The binder covers a mostly helical surface on a sigma-70 region 4 domain-containing protein from Eubacterium, where nonpolar side chains lie among charged and polar ones. All structures here are computed, and each shift in binding reflects how a structure predictor scores the interface, with nothing measured.

Target: MAEKGSLLAEIEIEKRMLEALEHKRDRIISKLGPGASQSTSYIDADNIHGSSTRAFEAYLPEMVENERKIGDCKAAIETYEKLLGTIQYQINLVDSKKNKIIYLKYYVGLKNAEIAQKLGTSVQYVKNVLAENKGPK

Starting 93-residue minibinder: SEFEEFLENVRDLFEDAVEDARRGGPRPFREYDDDGSYERVEGDNAEDYIQFLLNPVLKDLRFYLEFFSDALSDEEKEQLQDLMDELKEIADE

Modelled complex:
């Protein structure tokens, strides 16, 4: 789990929210499904009072609000990902392997073995770096 | 310098996001409880959302300053703190 309140943590939350909103979109669309085709048997073209018309009107405010929320989630994710990438690039320029180990341990929250695997180094090297850099003092 | 370009890039990205949010009007944001749970609320204007954008950026910059202080000169630490103050000012107008 990424550090609470960090850019990475907020991105993860926004992505889960976006997924939920997209599932809701699918549910709303399913409520407008084949029922709309039943209107083809109506007798009076000037009066569109079929149940599919009323179902659409009942769901339109929910659809519009849901799409607004989707847009807001995507905007937040895009902003956060650009900022996170900029900061990560800078951190990697200073001392790529040592700084990557500190970042993966304390910011991302990975286990030592996961860090070693990700960076292509030994678990003992990871332990040595972390012993020398025990976090904030 | 490369460090100064980093600071400018962060500032510019945040400033662009603030400008976009102000143009877009009220947006939902998250309010966090003491136990870390949250609810999504509709703000009255873009400013609540802008504070929501600001806080994680400041968190990450503080992490960088705190954990990589040995890799930063005294001047670079001051510039990073100045950036954090500047981002707060951008969020305030």
């Amino acid at each position: 789990m990424a550090e609470k309140g960090s850019l990475l943590a907020e991105i993860e939350i926004e992505k889960r929210m976006l997924e939920a909103l997209e599932h809701k979109r699918d549910r709303i669309i399913s409520k407008l499904g084949p029922g709309a085709s039943q209107s083809t048997s109506y007798i009076d073209a000037d009066n569109i009072h079929g149940s599919s018309t009323r179902a659409f009107e009942a769901y339109l405010p929910e659809m519009v609000e849901n799409e607004r929320k989707i847009g807001d989630c995507k905007a937040a994710i895009e902003t956060y990902e650009k900022l996170l990438g900029t900061i990560q690039y800078q951190i990697n320029l200073v001392d790529s392997k040592k700084n990557k180990i500190i970042y993966l341990k304390y910011y991302v929250g990975l286990k030592n073995a996961e860090i070693a695997q990700k960076l292509g180094t030994s678990v003992q090297y990871v332990k040595n770096v972390l012993a020398e850099n025990k976090g904030p003092k | 310098s490369e460090f100064e370009e980093f600071l400018e890039n962060v500032r510019d990205l945040f400033e662009d996001a603030v400008e976009d949010a102000r143009r877009g009007g009220p947006r939902p944001f998250r309010e966090y409880d003491d136990d870390g749970s949250y609810e999504r609320v509709e703000g009255d204007n873009a400013e609540d959302y802008i504070q929501f954008l600001l806080n994680p950026v400041l968190k990450d910059l503080r992490f960088y300053l705190e954990f990589f202080s040995d890799a930063l000169s005294d001047e670079e630490k001051e510039q990073l703190q100045d950036l954090m103050d500047e981002l707060k000012e951008i969020a305030d107008e």

The binder lays its second helix along target L7, Y80, I87, I91 and Y107. Its first helix meets target T79 through L93, and its strands reach target E10 through M17. Each round changes the running best, initially this starting design.

## Round 1

What happens when the binder's second helix takes D60->Q and F68->E?

Result: The pair is predicted to be very harmful. Q60 keeps the hydrogen bond to target Y107 but loses the one to the L7 backbone. E68 gives up target I102 and brings negative charge near target D95. Either could be costly.

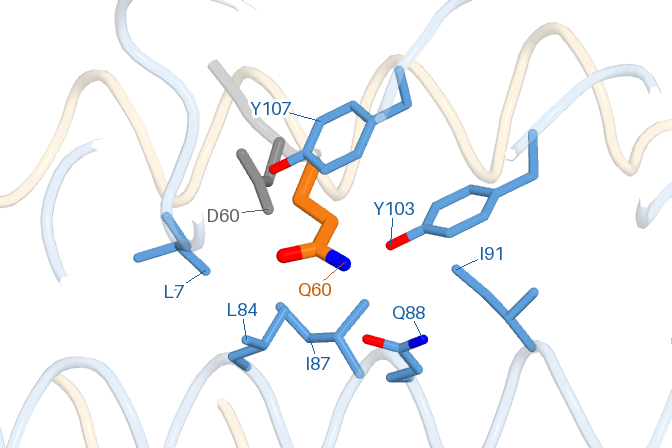
D60->Q near target L7, I87 and Y107, with the old side chain gray, the new one orange and target residues blue. These views use one predicted model apiece and draw its polar contacts as dashes; the text counts only contacts that most of the models share.

## Round 2

How do the helical changes L13->D, P56->A and A71->E fare?

Result: They are inferior by the score. D13 gains a salt bridge to target K82, and E71 a hydrogen bond to target N99. However, the small A56 loses proline's contacts with target E10 and Y80, which may outweigh those gains.

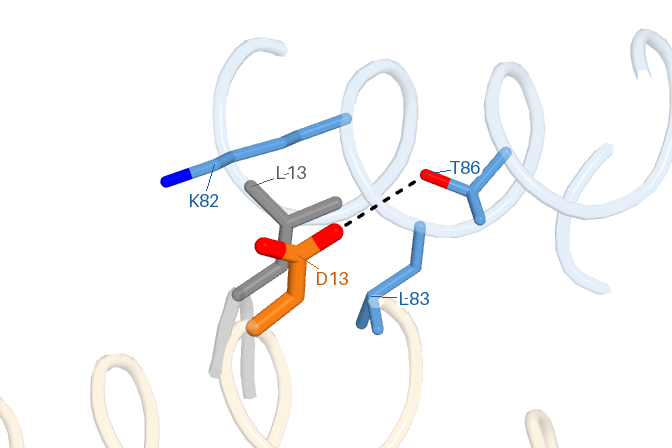
L13->D beside target K82, L83 and T86.

## Round 3

What does F63->Y, a single added hydroxyl on the second helix, do?

Result: It is predicted to stabilize the complex and joins the running best. The ring stays against target Y107, exchanges Y106 for P136, and now hydrogen-bonds to E3. A polar tip probably suits this partly polar spot.

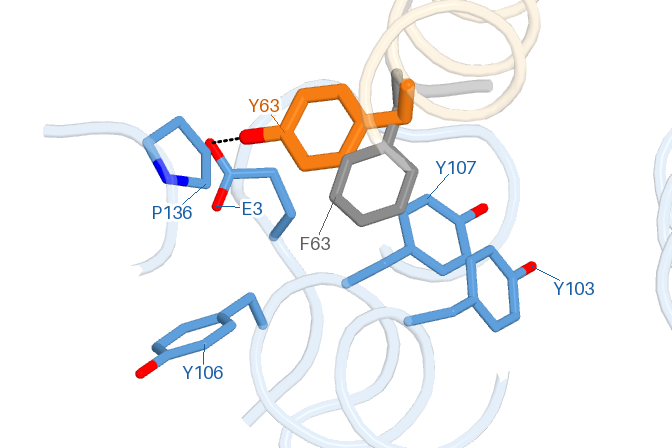
F63->Y among target E3, Y106, Y107 and P136.

## Round 4

What follows from F6->N, R30->K and D60->W?

Result: This set is expected to hurt badly. The model cannot place the binder reliably, so new contacts are unknown. Previously, F6 lay on target T86, I87 and Q90, R30 paired with E10 and E14, and D60 bonded to L7 and Y107.

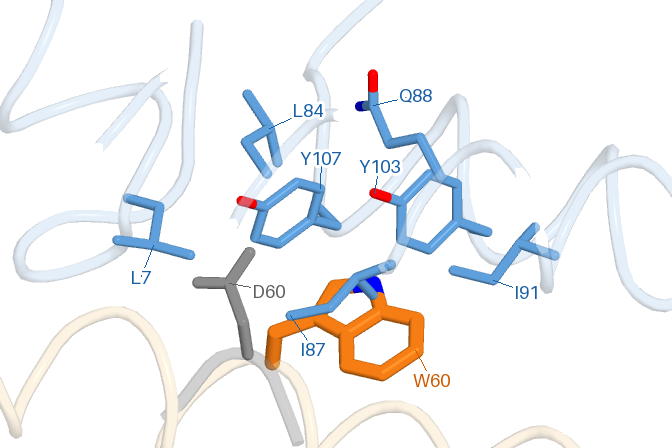
D60->W, overlaid on the earlier pose, near target L7, I87 and Y107.

## Round 5

How does the second helix respond to P56->L and A71->D?

Result: The pair is superior by the score, and both are carried forward. L56 retains target S6, L7 and E10 while reaching G5 and Y80. D71 stays on target V94 and hydrogen-bonds to N99, as binder D70 loses that bond. Fuller packing is a plausible cause, though neither change is tested alone.

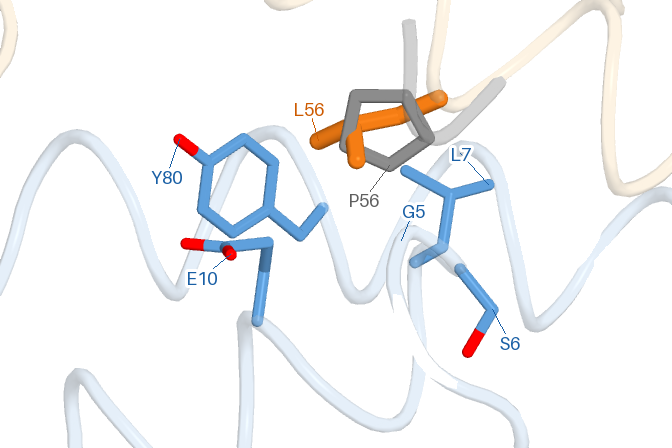
L56 replacing proline (P56->L) near target G5, S6, L7, E10 and Y80.

## Round 6

What comes of Y38->L in the second strand with V57->R in the second helix?

Result: Together they are predicted to destabilize the complex. L38 picks up target I13. R57 hydrogen-bonds to target T86 and the L83 backbone but leaves L7, while binder L13 loses target K82 and L83. The long, charged arginine may disrupt nonpolar packing.

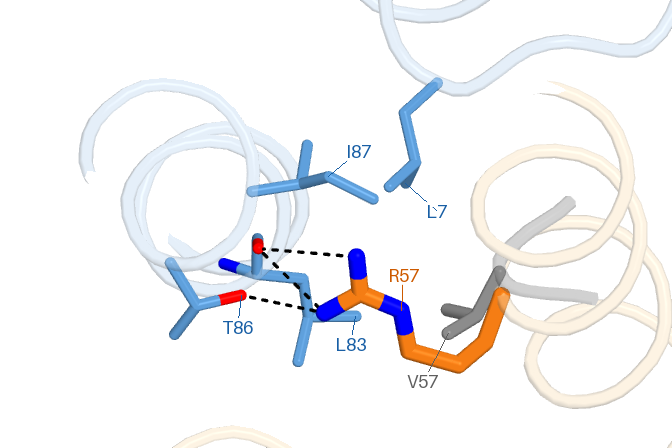
V57->R near target L7, L83, T86 and I87.

## Round 7

Where do E39->D and Y49->M leave the design?

Result: They are predicted to be harmless, with no gain, and are not kept. Strand position 39 has no lasting target contact either way. Helical Y49 only grazes target T79 and Y80, so little seems lost when methionine makes no firm contact.

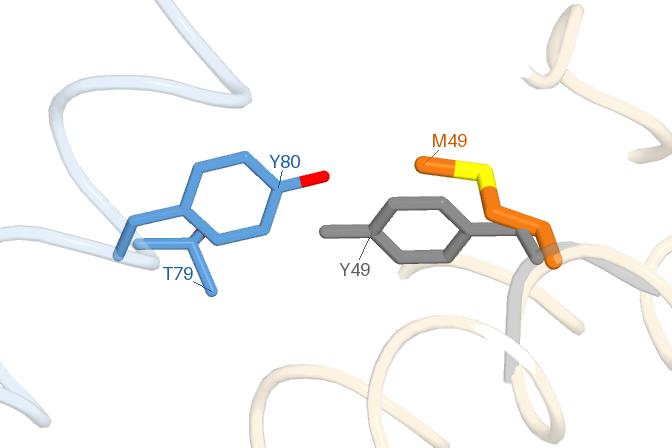
Y49->M near target T79 and Y80.

## Round 8

What is the effect of E2->D, L13->K and F68->Y?

Result: The variant is far inferior by the score. D2 loses target L93. K13 still lies on target K82 and L83, putting like charges together. Y68 bonds to the target N99 backbone but drops K100 and Y103. Any of these could contribute.

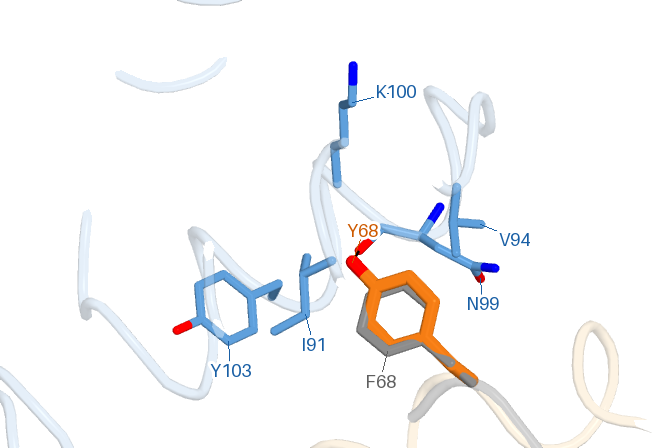
F68->Y among target I91, V94, N99, K100 and Y103.

## Round 9

How does the binder take R30->K, Y38->Q and D60->K?

Result: These changes are predicted to destabilize the complex severely. The binder shifts, and K60 bonds to target Q88 and Y103 instead of L7 and Y107. K30 loses arginine's salt bridge to target E14, while Q38, like the tyrosine, makes no stable contact. The new bonds apparently cannot replace the old.

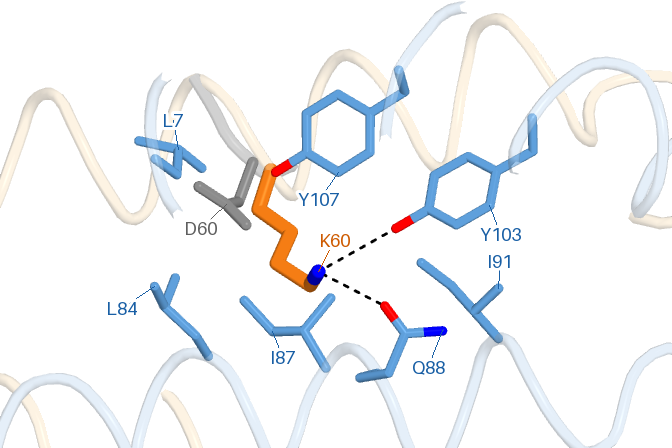
D60->K near target L7, Q88, Y103 and Y107.

## Round 10

What do F52->M, V57->I and E66->A do along the second helix?

Result: They are expected neither to help nor to hurt, and the running best stands. M52 only brushes target E10, where phenylalanine packed. I57 keeps target L83 but not L7, and position 66 still grazes P136. New contacts from binder F29 may offset the lost salt bridges to target E14.

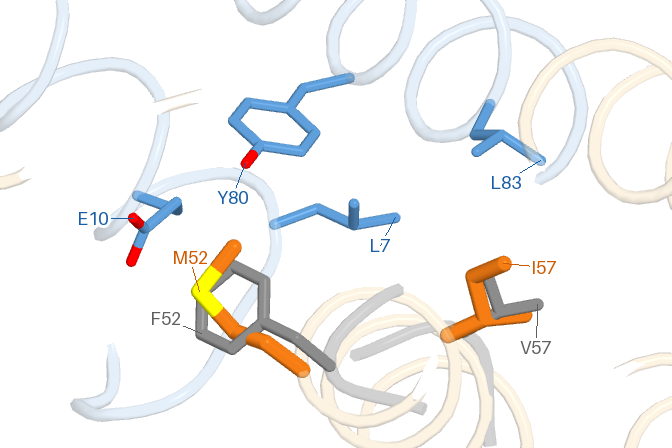
V57->I and F52->M near target L7, E10, Y80 and L83.

## Round 11

What happens with E2->H in the first helix and R40->V in the second strand?

Result: The score is about level, so neither is adopted. H2 loosens the contact with target L93. V40 gives up both the salt bridge to target E14 and the packing on M17, suggesting that these are dispensable here.

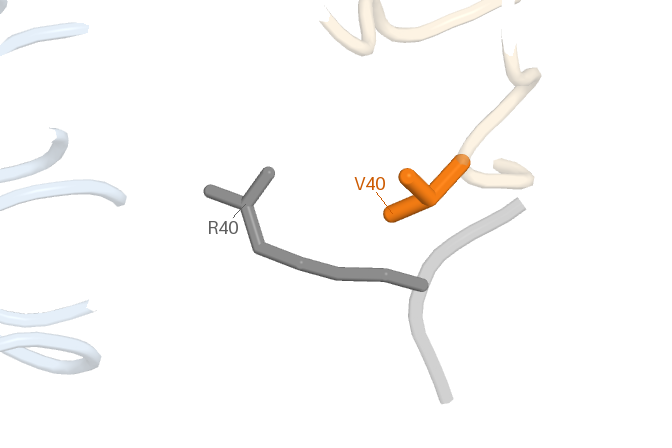
R40->V, with the old binder overlaid on the new pose and no target residue close enough to draw.

## Round 12

How do A17->K, D60->S and D71->P play out?

Result: They are expected to hurt greatly. K17 gains a hydrogen bond to target T79, but S60, touching only I87, loses the bonds to L7 and Y107. P71 forfeits the bond to target N99 and may also strain the helix.

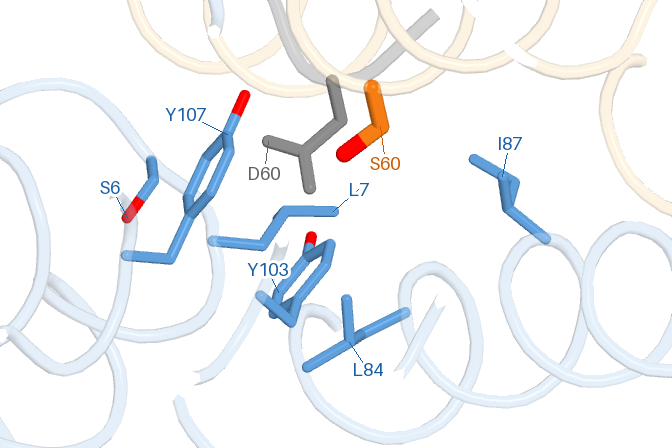
D60->S near target L7, I87 and Y107.

## Round 13

What does the loop change F29->H do?

Result: It is predicted to be harmless but no improvement, and is left behind. Neither ring holds a consistent target contact, which probably explains the tolerance.

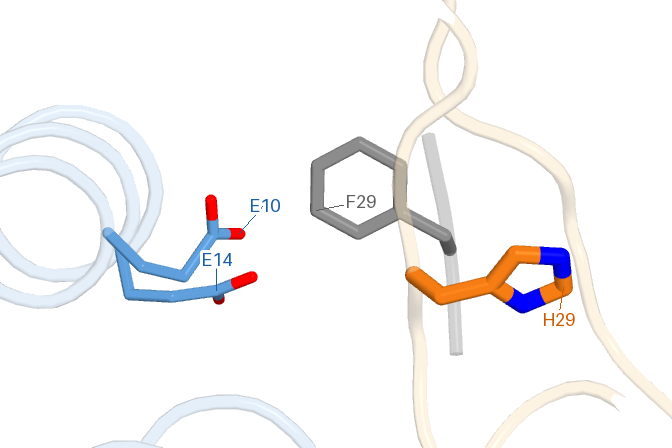
F29->H near target E10 and E14.

## Round 14

What is the outcome of D60->W alone?

Result: By itself, it is predicted to be very harmful. Tryptophan packs on target L7, L83, I87 and Y107, and gains a backbone-mediated hydrogen bond with Y103. Yet aspartate's bonds to target L7 and Y107 disappear, and binder L56 loses target G5 and S6. A compact acceptor linking L7's backbone to Y107 seems to matter more than bulk, consistent with every other replacement here.

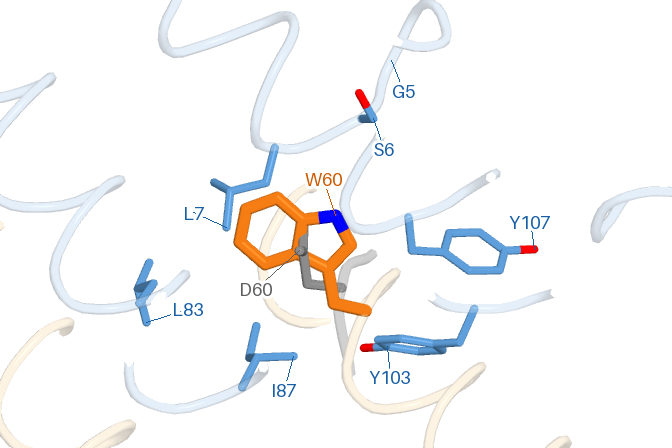
D60->W among target L7, L83, I87, Y103 and Y107.

## Round 15

How do F6->N, Y32->F and Y38->F compare with the running best?

Result: They are about equal by the score and are not retained. N6 keeps target Q90 but loses T86 and I87. On the strands, F32 settles onto target I13 and F38 reaches M17 and A20, perhaps compensating.

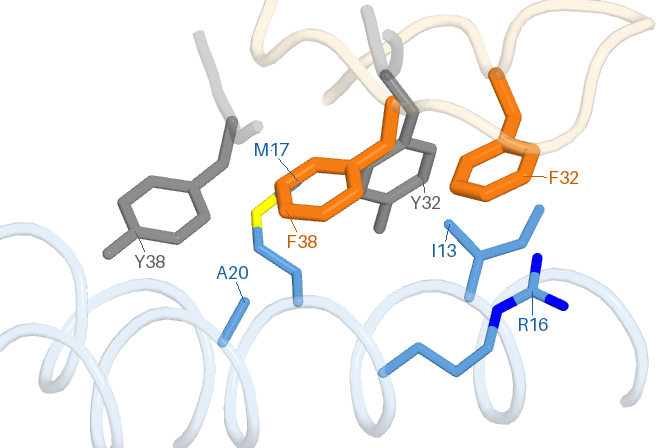
Y38->F and Y32->F near target I13, M17 and A20, with the old binder overlaid on the new pose.

## Round 16

What about F6->E with the loop changes P26->V and E42->L?

Result: The combination is far inferior by the score. E6 trades target T86 and I87 for Y89, V26 loses A75, and L42 loses the salt bridge to R68. Since asparagine also gave up T86 and I87 in a tolerated variant, the charge at position 6 or the loop changes may be responsible.

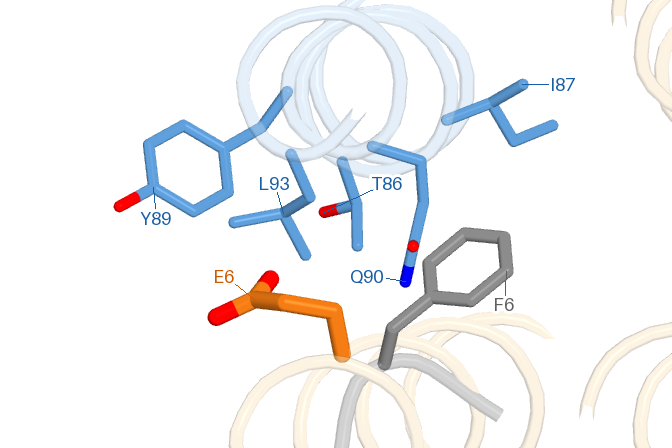
F6->E near target T86, I87, Y89 and Q90.

## Round 17

What do Y49->F, K59->D and D71->H bring to the second helix?

Result: They are predicted to be harmless overall, leaving the running best as it is. F49 still skims target Y80. D59 loses the salt bridge to target E3 but bonds to the G5 backbone. H71 keeps target V94 and adds S96, while binder D70 takes over the bond to N99, possibly cushioning the change.

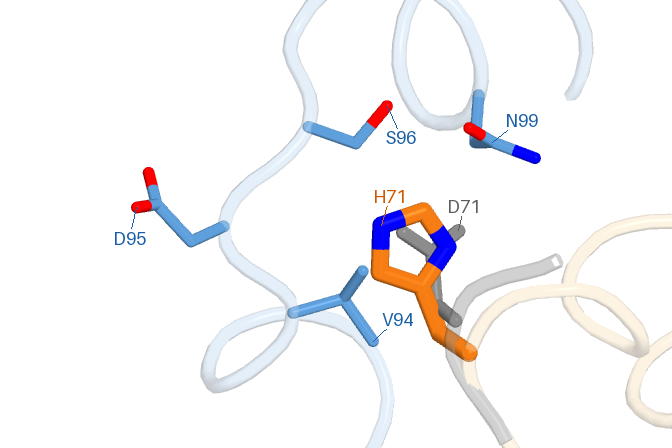
D71->H near target V94, S96 and N99.

## Round 18

What results from L13->E and D20->R in the first helix, with F67->V in the second?

Result: The set is predicted to be helpful and enters the running best. E13 keeps target K82 and L83 and hydrogen-bonds to T86. R20 bonds to target T79, where aspartate had no regular contact. V67 keeps target I102 and P136, adds N99, and leaves Y103 and Y107. Perhaps this makes room for binder Y63, which gains Y103 and trades its E3 bond for one to Y107's backbone. No change can be credited alone.

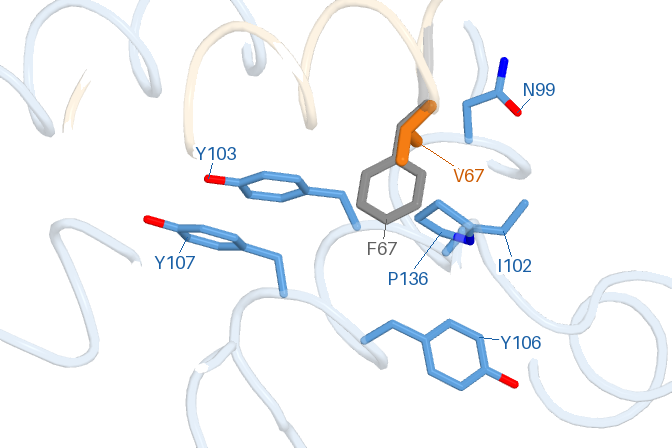
F67->V among target N99, I102, Y103, Y107 and P136.

## What this target wants

The best design overall carries L13->E, D20->R, P56->L, F63->Y, F67->V and A71->D, and is far superior to the start by the score.

Final sequence: SEFEEFLENVRDEFEDAVERARRGGPRPFREYDDDGSYERVEGDNAEDYIQFLLNLVLKDLRYYLEVFSDDLSDEEKEQLQDLMDELKEIADE

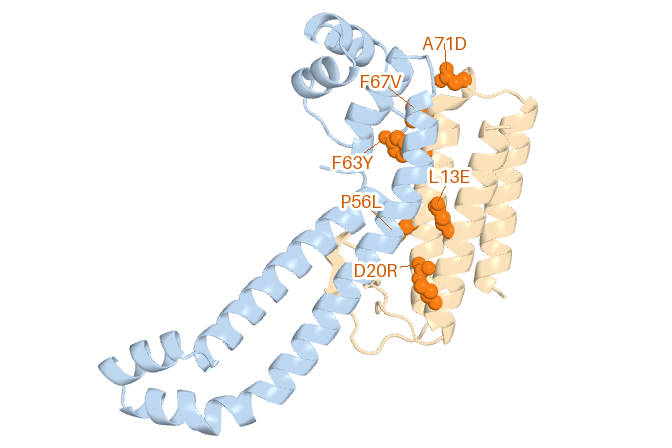
The final complex, with the target pale blue, the binder pale orange and side chains differing from the start as orange spheres.

The predictions favor an interface carried by the binder's second helix. The clearest preferences are aspartate at 60, linking target L7 and Y107, and tyrosine at 63, against target Y103 and Y107. With less direct evidence, they favor leucine at 56 over target L7 and Y80, a branched nonpolar residue at 57, valine at 67, and phenylalanine at 68 against target I91 and V94. Polar side chains at 13, 20 and 71 appear to suit target T86, T79 and N99, although related ones at 13 and 71 also occur in a poorer variant. Binder positions 29, 39, 40 and 49 look tolerant.

Above all, the predictions argue against replacing D60. They also caution, from combined changes only, against alanine at 56, arginine at 57, lysine at 13, glutamate at 6, and polar groups at 68, even where these add a hydrogen bond.